The target was a DUF1934 domain-containing protein from Bacillota.

Target sequence: MKIPIDIKIDSERIYSELGFRNGEEVPAPETSSMRFNGFMKKTKQGIQVEYSEIGESGKKSSVTTINTFGDNRIVSVNRIGQLNSHMVFEEGKCHTCIYDTGFFPMHLRVCTKGLTNNLSLQGGKIDIDYSVEIVGNLAEKNKLSVSVSPDKSIIIS

Starting minibinder: MIEKIPKLIQRLIEKQGLTEDQVKFVYDLYMKMVERIENGELSDEDIRMHGLGLIYVVLKLGEQN

Modelled complex:
């Protein structure tokens, strides 16, 4: 049974000083806030959330699947589209993740500083504070917030 | 040639000490990425990941030197 949901994705990214010269100001954090419609369902291991992004032509450009595991302690984010990625977040741990650019696979070391997850079939929020390293170098730090609300206007009992 | 690549990437190329052949490889890859971005329906996240990908290649090539 898939439950229709409204999904809000908020992010704050701070890019590393890779390539910056001495004396140059580091850019301010980049923020974004996006909303999607999607679905949520119970799985054997937890909860799955799925949503699609629509391109400029109105065609689906990607599908994102978020899975929770281990009583909400582990979160995976799988993205399939023109480029594919699979990220795993576990507080206090680093995981090697792969992002397929279509030209070559890129190996990322994703280290999760903090993870708070109260997602249930009634909705909830996932907050992830993590860093991304490439080839042994810090590339960015991210704070990601996923807010999930069941869309009861579609479900009529 | 290198002047057409984003300034951040130019600084990384210099820092990593890439050879002329390696710089040509990076330039050719960048131009392919630009073509894909201009002709494809990429999300903002996918466009950003192309930027990270270019950084990744410059760093990997630098390890070979």
């Amino acid at each position: 049974m898939k439950i229709p949901i409204d999904i809000k994705i908020d992010s704050e990214r701070i890019y590393s000083e890779l390539g910056f010269r001495n004396g140059e100001e580091v850019p301010a954090p980049e923020t974004s806030s996006m909303r999607f419609n999607g679905f949520m369902k119970k799985t054997k291991q937890g909860i799955q959330v799925e949503y699609s992004e629509i391109g400029e032509s109105g065609k689906k450009s990607s599908v994102t699947t978020i899975n929770t595991f281990g009583d909400n302690r582990i979160v995976s984010v799988n993205r399939i589209g023109q480029l594919n990625s699979h990220m795993v977040f576990e507080e206090g741990k680093c995981h090697t993740c792969i992002y397929d650019t279509g030209f070559f696979p890129m190996h990322l070391r994703v280290c999760t500083k903090g993870l708070t997850n109260n997602l249930s079939l009634q909705g909830g929020k996932i907050d992830i504070d993590y860093s991304v390293e490439i080839v042994g170098n810090l590339a960015e730090k991210n704070k990601l917030s996923v807010s999930v609300s069941p869309d009861k206007s579609i479900i009529i009992s | 040639m290198i002047e057409k690549i984003p300034k951040l990437i130019q600084r990384l190329i210099e820092k990593q000490g890439l050879t002329e052949d390696q710089v040509k490889f990076v330039y050719d890859l960048y131009m392919k990425m630009v073509e894909r971005i201009e002709n494809g329906e990429l999300s903002d996240e996918d466009i950003r990941m192309h930027g990270l990908g270019l950084i990744y290649v410059v760093l990997k090539l630098g390890e070979q030197n």

All structures and outcomes described here were computed predictions, plausible but untested by experiment.

The first mutant, L59F, changed a leucine in the binder's third helix that rested against target Ile134, Val135 and Asn137. Once it was made, the binder was predicted to grip more loosely than the incumbent (the best design so far, here the starting one). Phe59 kept Val135 and Asn137 but lost Ile134, suggesting that a rigid ring fitted this patch less well than leucine.

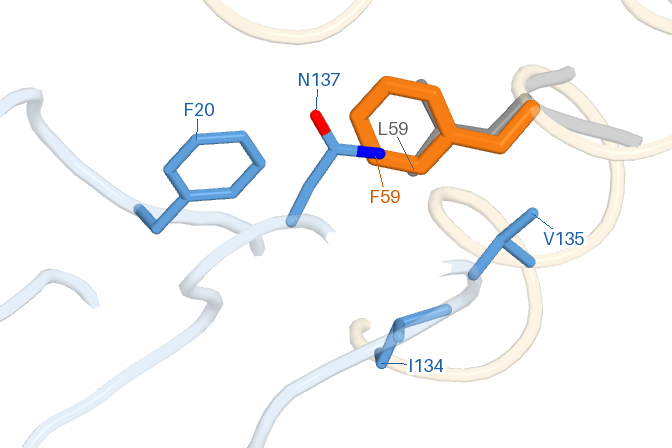
L59F near target Ile134, Val135 and Asn137, with the old side chain gray, the new one orange and target residues blue. Each close-up shows one of several predicted models, with close polar atoms joined by dashes; the text follows the consensus of the predictions, so the two can differ.

E45P+D46K replaced two helix 3 acids: Glu45 formed a salt bridge with target Arg13, while Asp46 paired with target Arg79 and contacted Leu83 and Tyr99. In this variant, predicted recognition was poorer. The binder shifted, Pro45 made no lasting contact, and Lys46 lay against target Gln82. Losing both charge partners for the arginines probably hurt.

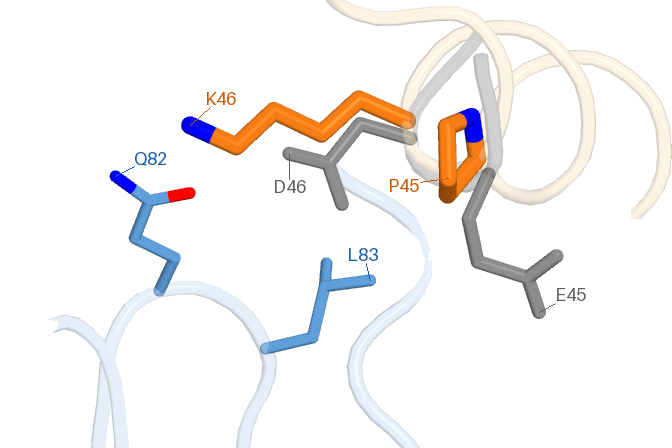
E45P+D46K near target Gln82 and Leu83, with the old binder superimposed on the new pose.

L12S+Y56F altered helix 1's Leu12, which grazed target Leu18, and helix 3's Tyr56, which lay among target Phe104, Met106, His107, Ile134 and Val135. The pair was predicted to underperform the incumbent. Ser12 still grazed Leu18, but Phe56 lost Phe104 and His107. Either the missing tyrosine hydroxyl or poorer packing within the binder could have been responsible.

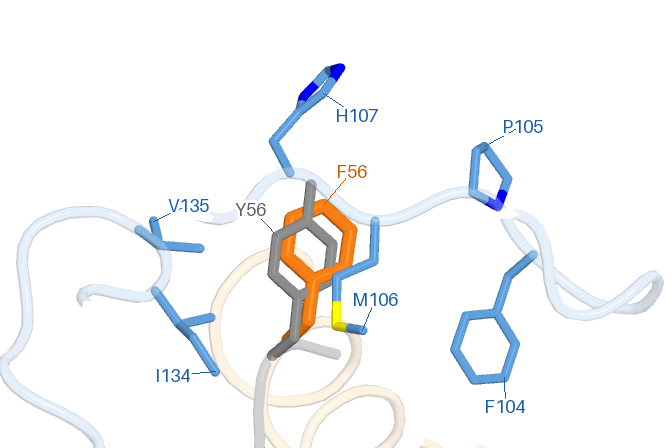
Y56F among target Phe104, Met106, His107, Ile134 and Val135.

E14K+R48F+V57P changed binder Glu14, which had no stable target contact; Arg48, which touched target Arg13 and Tyr15 and paired with Glu140; and Val57, which touched target Phe104. With these replacements, the predicted grip was far looser. No reliable binding arrangement emerged. Proline may have disrupted helix 3, though its effect was not isolated.

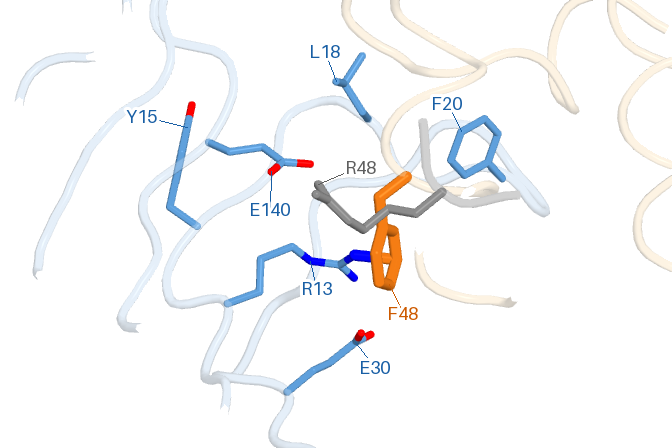
R48F near target Arg13, Tyr15 and Glu140.

M49Q+H50P replaced helix 3 neighbours that leaned on target Tyr99 and Leu83, respectively. Modelled recognition was far poorer, and the binder could not be placed with confidence. Proline lacks the backbone NH that a helix needs, but losing methionine could also have mattered.

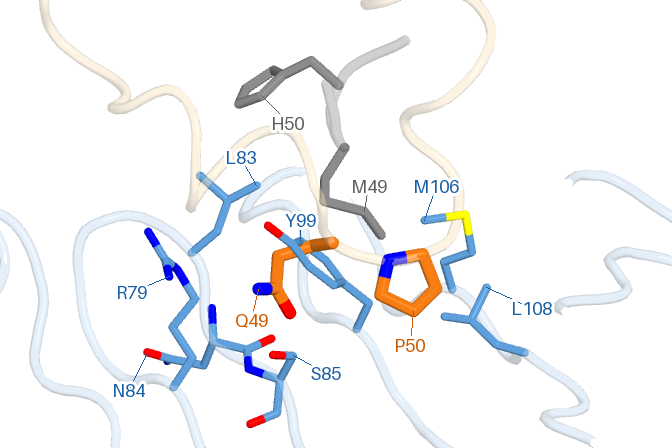
M49Q+H50P superimposed on the earlier pose, near target Leu83 and Tyr99.

L59P revisited the binder leucine beside target Ile134, Val135 and Asn137. This mutant was predicted to fall far behind the incumbent. Its position on the target was uncertain, plausibly because proline both distorted the helix and removed a hydrophobic contact.

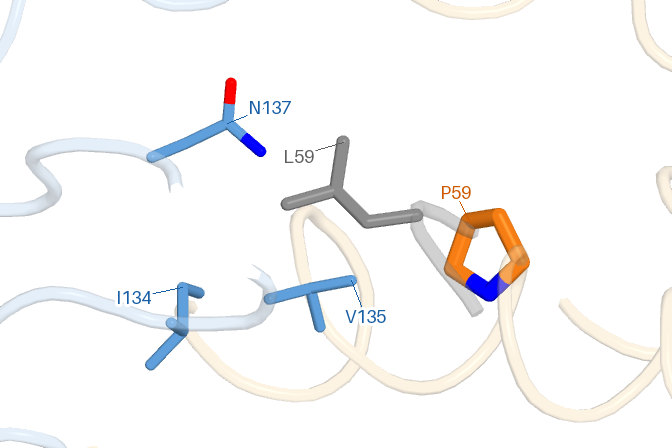
L59P superimposed on the earlier pose, near target Ile134, Val135 and Asn137.

R11M+D46N neutralized binder Arg11 and Asp46, the salt-bridge partners of target Glu24 and Arg79. Once both were replaced, the binder was expected to hold more loosely. Met11 found no steady partner, while Asn46 hydrogen-bonded to target Ser61 and stayed against Leu83. A neutral hydrogen bond apparently did not repay the lost charge pairing.

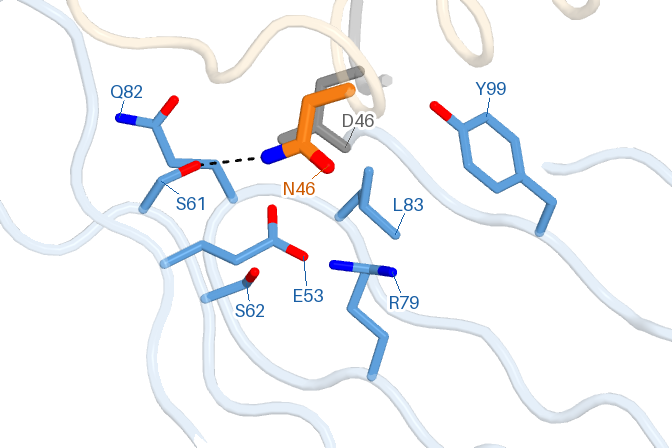
D46N near target Ser61, Arg79 and Leu83.

G40N+E63K changed a binder loop glycine with no regular target contact and a helix 3 glutamate that touched target Val135. In this variant, predicted recognition was better, and it became the incumbent, carrying both replacements forward. Asn40 only brushed target Gln82 and Lys63 still touched Val135, so the contacts did not explain the gain.

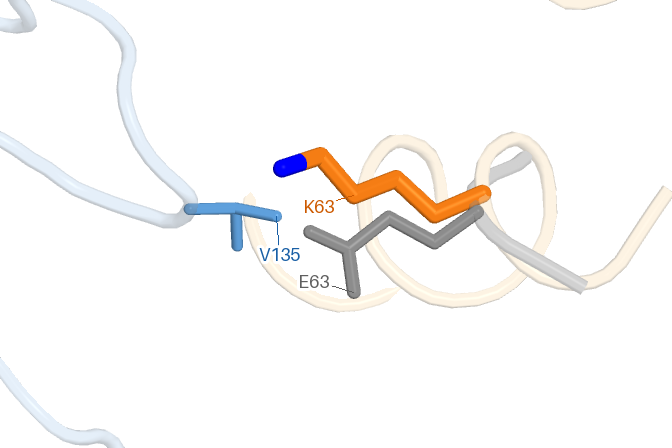
E63K beside target Val135.

L12V+M33E altered binder Leu12, now without a consistent target contact, and Met33, which reached from helix 2 to target Phe103 and Phe104. The set roughly matched the incumbent in the predictions and was not kept. Glu33 retained only Phe103, while binder Glu41 gained contacts with target Glu56, perhaps offsetting the loss.

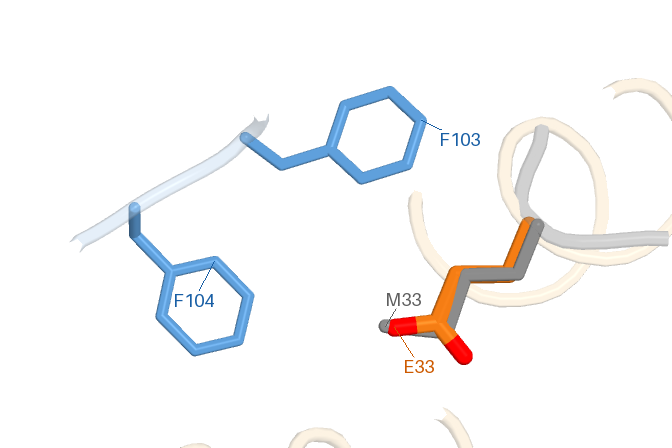
M33E beside target Phe103 and Phe104.

M49Q alone replaced the binder methionine lying against target Tyr99. With this change, the binder was predicted to grip far more loosely. No dependable pose was found, suggesting that in these surroundings a polar amide could not stand in for methionine's hydrophobic packing.

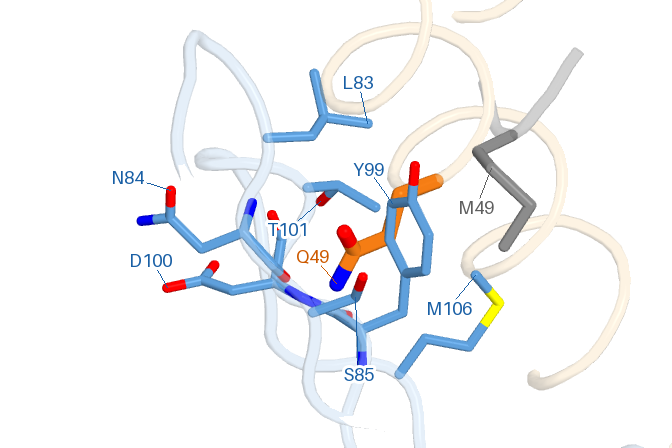
M49Q superimposed on the earlier pose, near target Leu83, Asn84, Tyr99 and Asp100.

D46Q replaced the binder aspartate that paired with target Arg79 and touched Leu83. Computed recognition was poorer. Gln46 kept Leu83 but lost the salt bridge. This single replacement pointed to the value of negative charge here, consistent with the lysine and asparagine mutants.

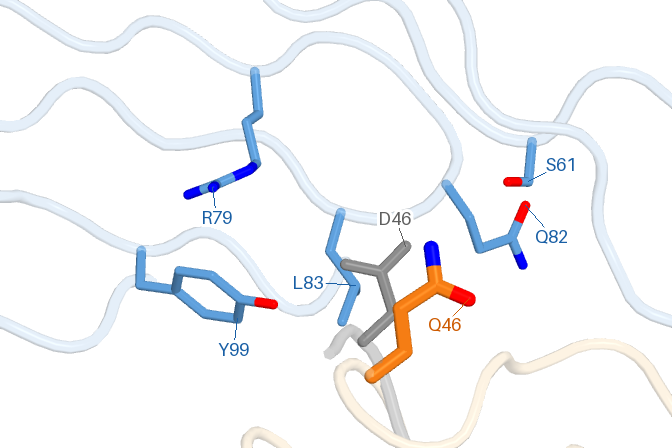
D46Q near target Arg79 and Leu83.

M49Q+L52E changed binder Met49, against target Tyr99, and Leu52, a helical turn away against target Met106 and Ile134. The set was predicted to underperform the incumbent by a wide margin and gave no trustworthy pose. M49Q had done the same alone, so any cost of placing glutamate on a hydrophobic patch could not be separated.

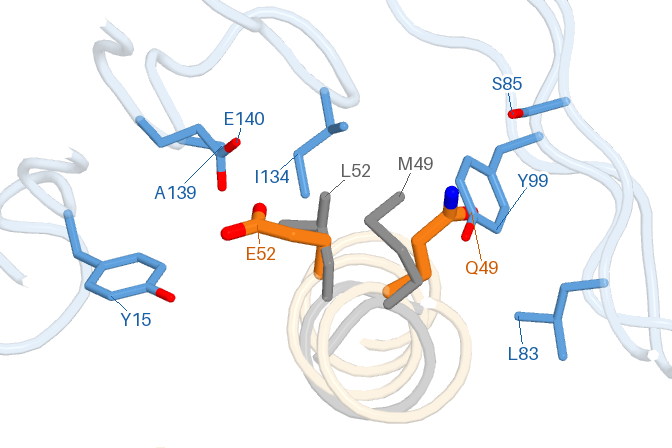
M49Q+L52E superimposed on the earlier pose, near target Tyr99, Ile134 and Glu140.

L52N+K60L replaced that same Leu52 along with binder Lys60, which touched target Val135. Once both were made, the modelled grip was looser. The binder shifted: Asn52 hydrogen-bonded to target Tyr15, Leu60 met target Met106, and helix 2 lost contacts with target Phe103 and Phe104. Giving up hydrophobic packing at position 52 may have unseated it, though K60L could have contributed.

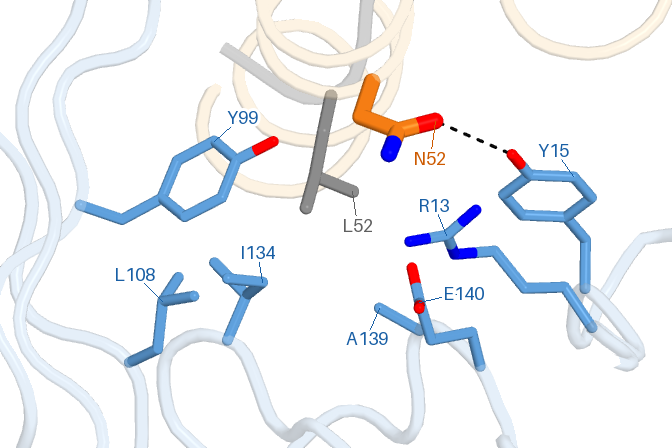
L52N near target Tyr15, Tyr99 and Ile134.

M49Q+K63E changed the binder methionine on target Tyr99 and returned binder Lys63, on target Val135, to glutamate. In this variant, predicted recognition was far poorer. The binder had no well-defined placement, and M49Q alone was probably enough to account for that.

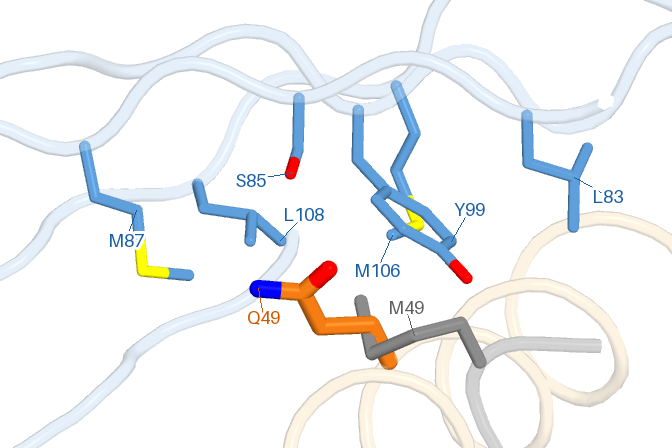
M49Q near target Leu83, Tyr99 and Met106.

H50F replaced the helix 3 histidine that rested on target Leu83. Its predicted standing was about level with the incumbent, which stayed. Phe50 reached target Thr101 and Phe103 as well as Leu83, but binder Met33 lost target Phe104 and binder Arg36 lost its hydrogen bond to the Thr101 backbone. Gains and losses may have cancelled.

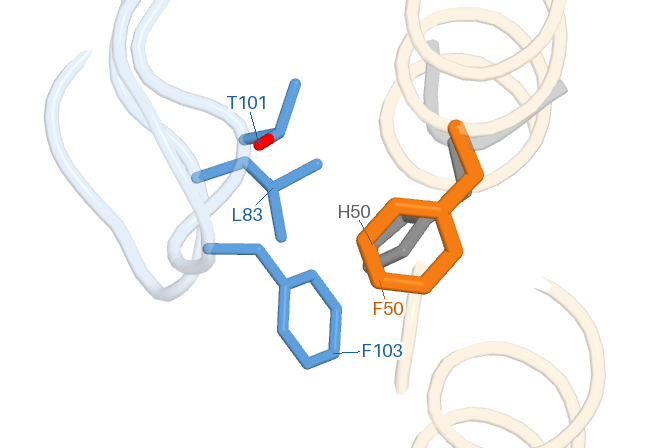
H50F beside target Leu83, Thr101 and Phe103.

L52V shortened the binder leucine that contacted target Met106 and Ile134. With valine there, the binder was expected to grip about as tightly as the incumbent, and leucine was retained. Val52 kept both contacts, suggesting that hydrophobic character mattered more than exact length.

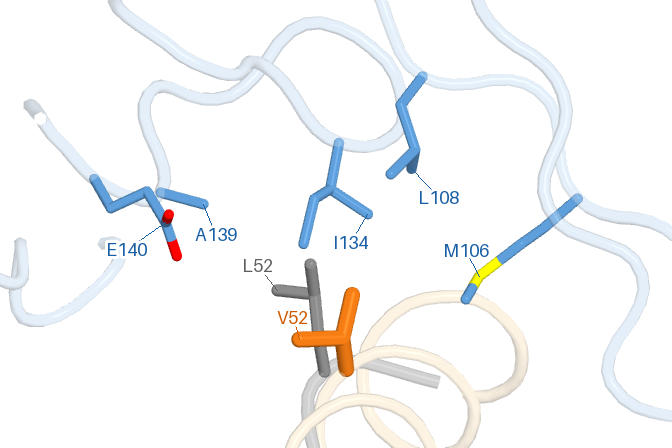
L52V near target Met106, Leu108 and Ile134.

R48H replaced the binder arginine that paired with target Glu140 and touched Tyr15, but also pressed against the target's positively charged Arg13. Predicted recognition was better, and R48H joined the incumbent. His48 hydrogen-bonded to Arg13 and Glu140 while still lying against Arg13 and Tyr15. A largely neutral histidine probably relieved charge repulsion while satisfying both polar neighbours.

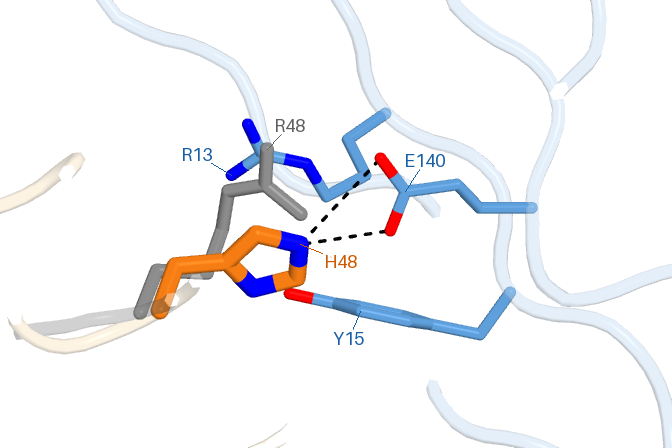
R48H among target Arg13, Tyr15 and Glu140.

L8Y+M49Q+H50F changed helix 1's Leu8, which touched target Phe20, together with binder Met49 and His50, on target Tyr99 and Leu83. The set was predicted to outperform the incumbent and replaced it. Tyr8 lay along target Gly19, Phe20 and Arg21, hydrogen-bonding to Arg21. Gln49 touched target Leu83 and Tyr99 and hydrogen-bonded to the backbone of Asn84 and Asp100, while Phe50 covered target Leu83, Thr101 and Phe103.

In the earlier predictions M49Q had been very costly and H50F neutral, so context evidently mattered. Phe50 may have helped seat the glutamine where its amide could find partners. However, Tyr8 arrived with it, and His48 had been absent from every earlier M49Q mutant, so no single replacement could be credited.

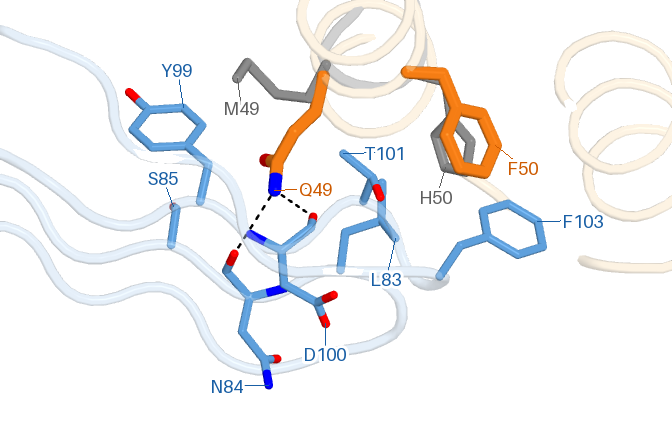
M49Q+H50F near target Leu83, Asn84, Tyr99, Asp100, Thr101 and Phe103.

The best design overall was L8Y+G40N+R48H+M49Q+H50F+E63K. It was predicted to be far better than the starting binder, with a confidently modelled interface.

Final sequence: MIEKIPKYIQRLIEKQGLTEDQVKFVYDLYMKMVERIENNELSDEDIHQFGLGLIYVVLKLGKQN

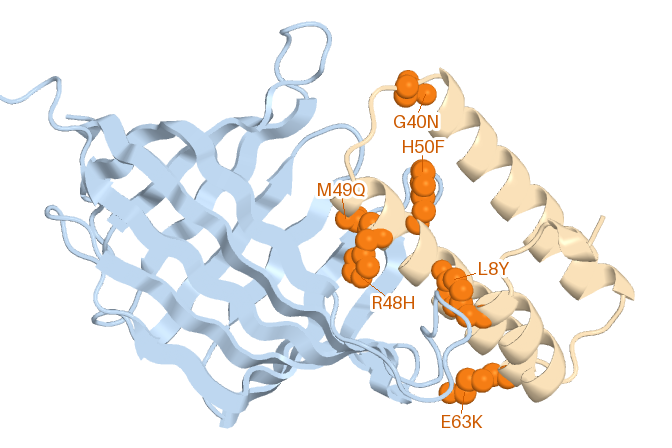
The final complex, with the target pale blue, the binder pale orange and side chains that differ from the start as orange spheres.

The predictions favored a binder whose third helix carried most of the interface. At one end, acids at binder positions 45 and 46 met target Arg13 and Arg79, with the clearest evidence for Asp46, and histidine suited position 48 better than arginine between target Arg13 and Glu140. Further along, the hydrophobic surface around target Phe104, Met106, Ile134 and Val135 was well served by binder leucine or valine at 52, tyrosine at 56 and leucine at 59. Binder position 49 favored methionine over glutamine, except in the design that also held Tyr8, His48 and Phe50, where glutamine bonded to the target backbone. Helix 2 added packing around target Phe103, and binder Tyr8 covered the target loop around Phe20. Binder Asn40 and Lys63 helped as a pair, for no evident reason.

The predictions disfavored mutants with proline in helix 3, without the acid at 46, with a polar residue at 52, with phenylalanine at 59, or with glutamine at 49 outside that one combination.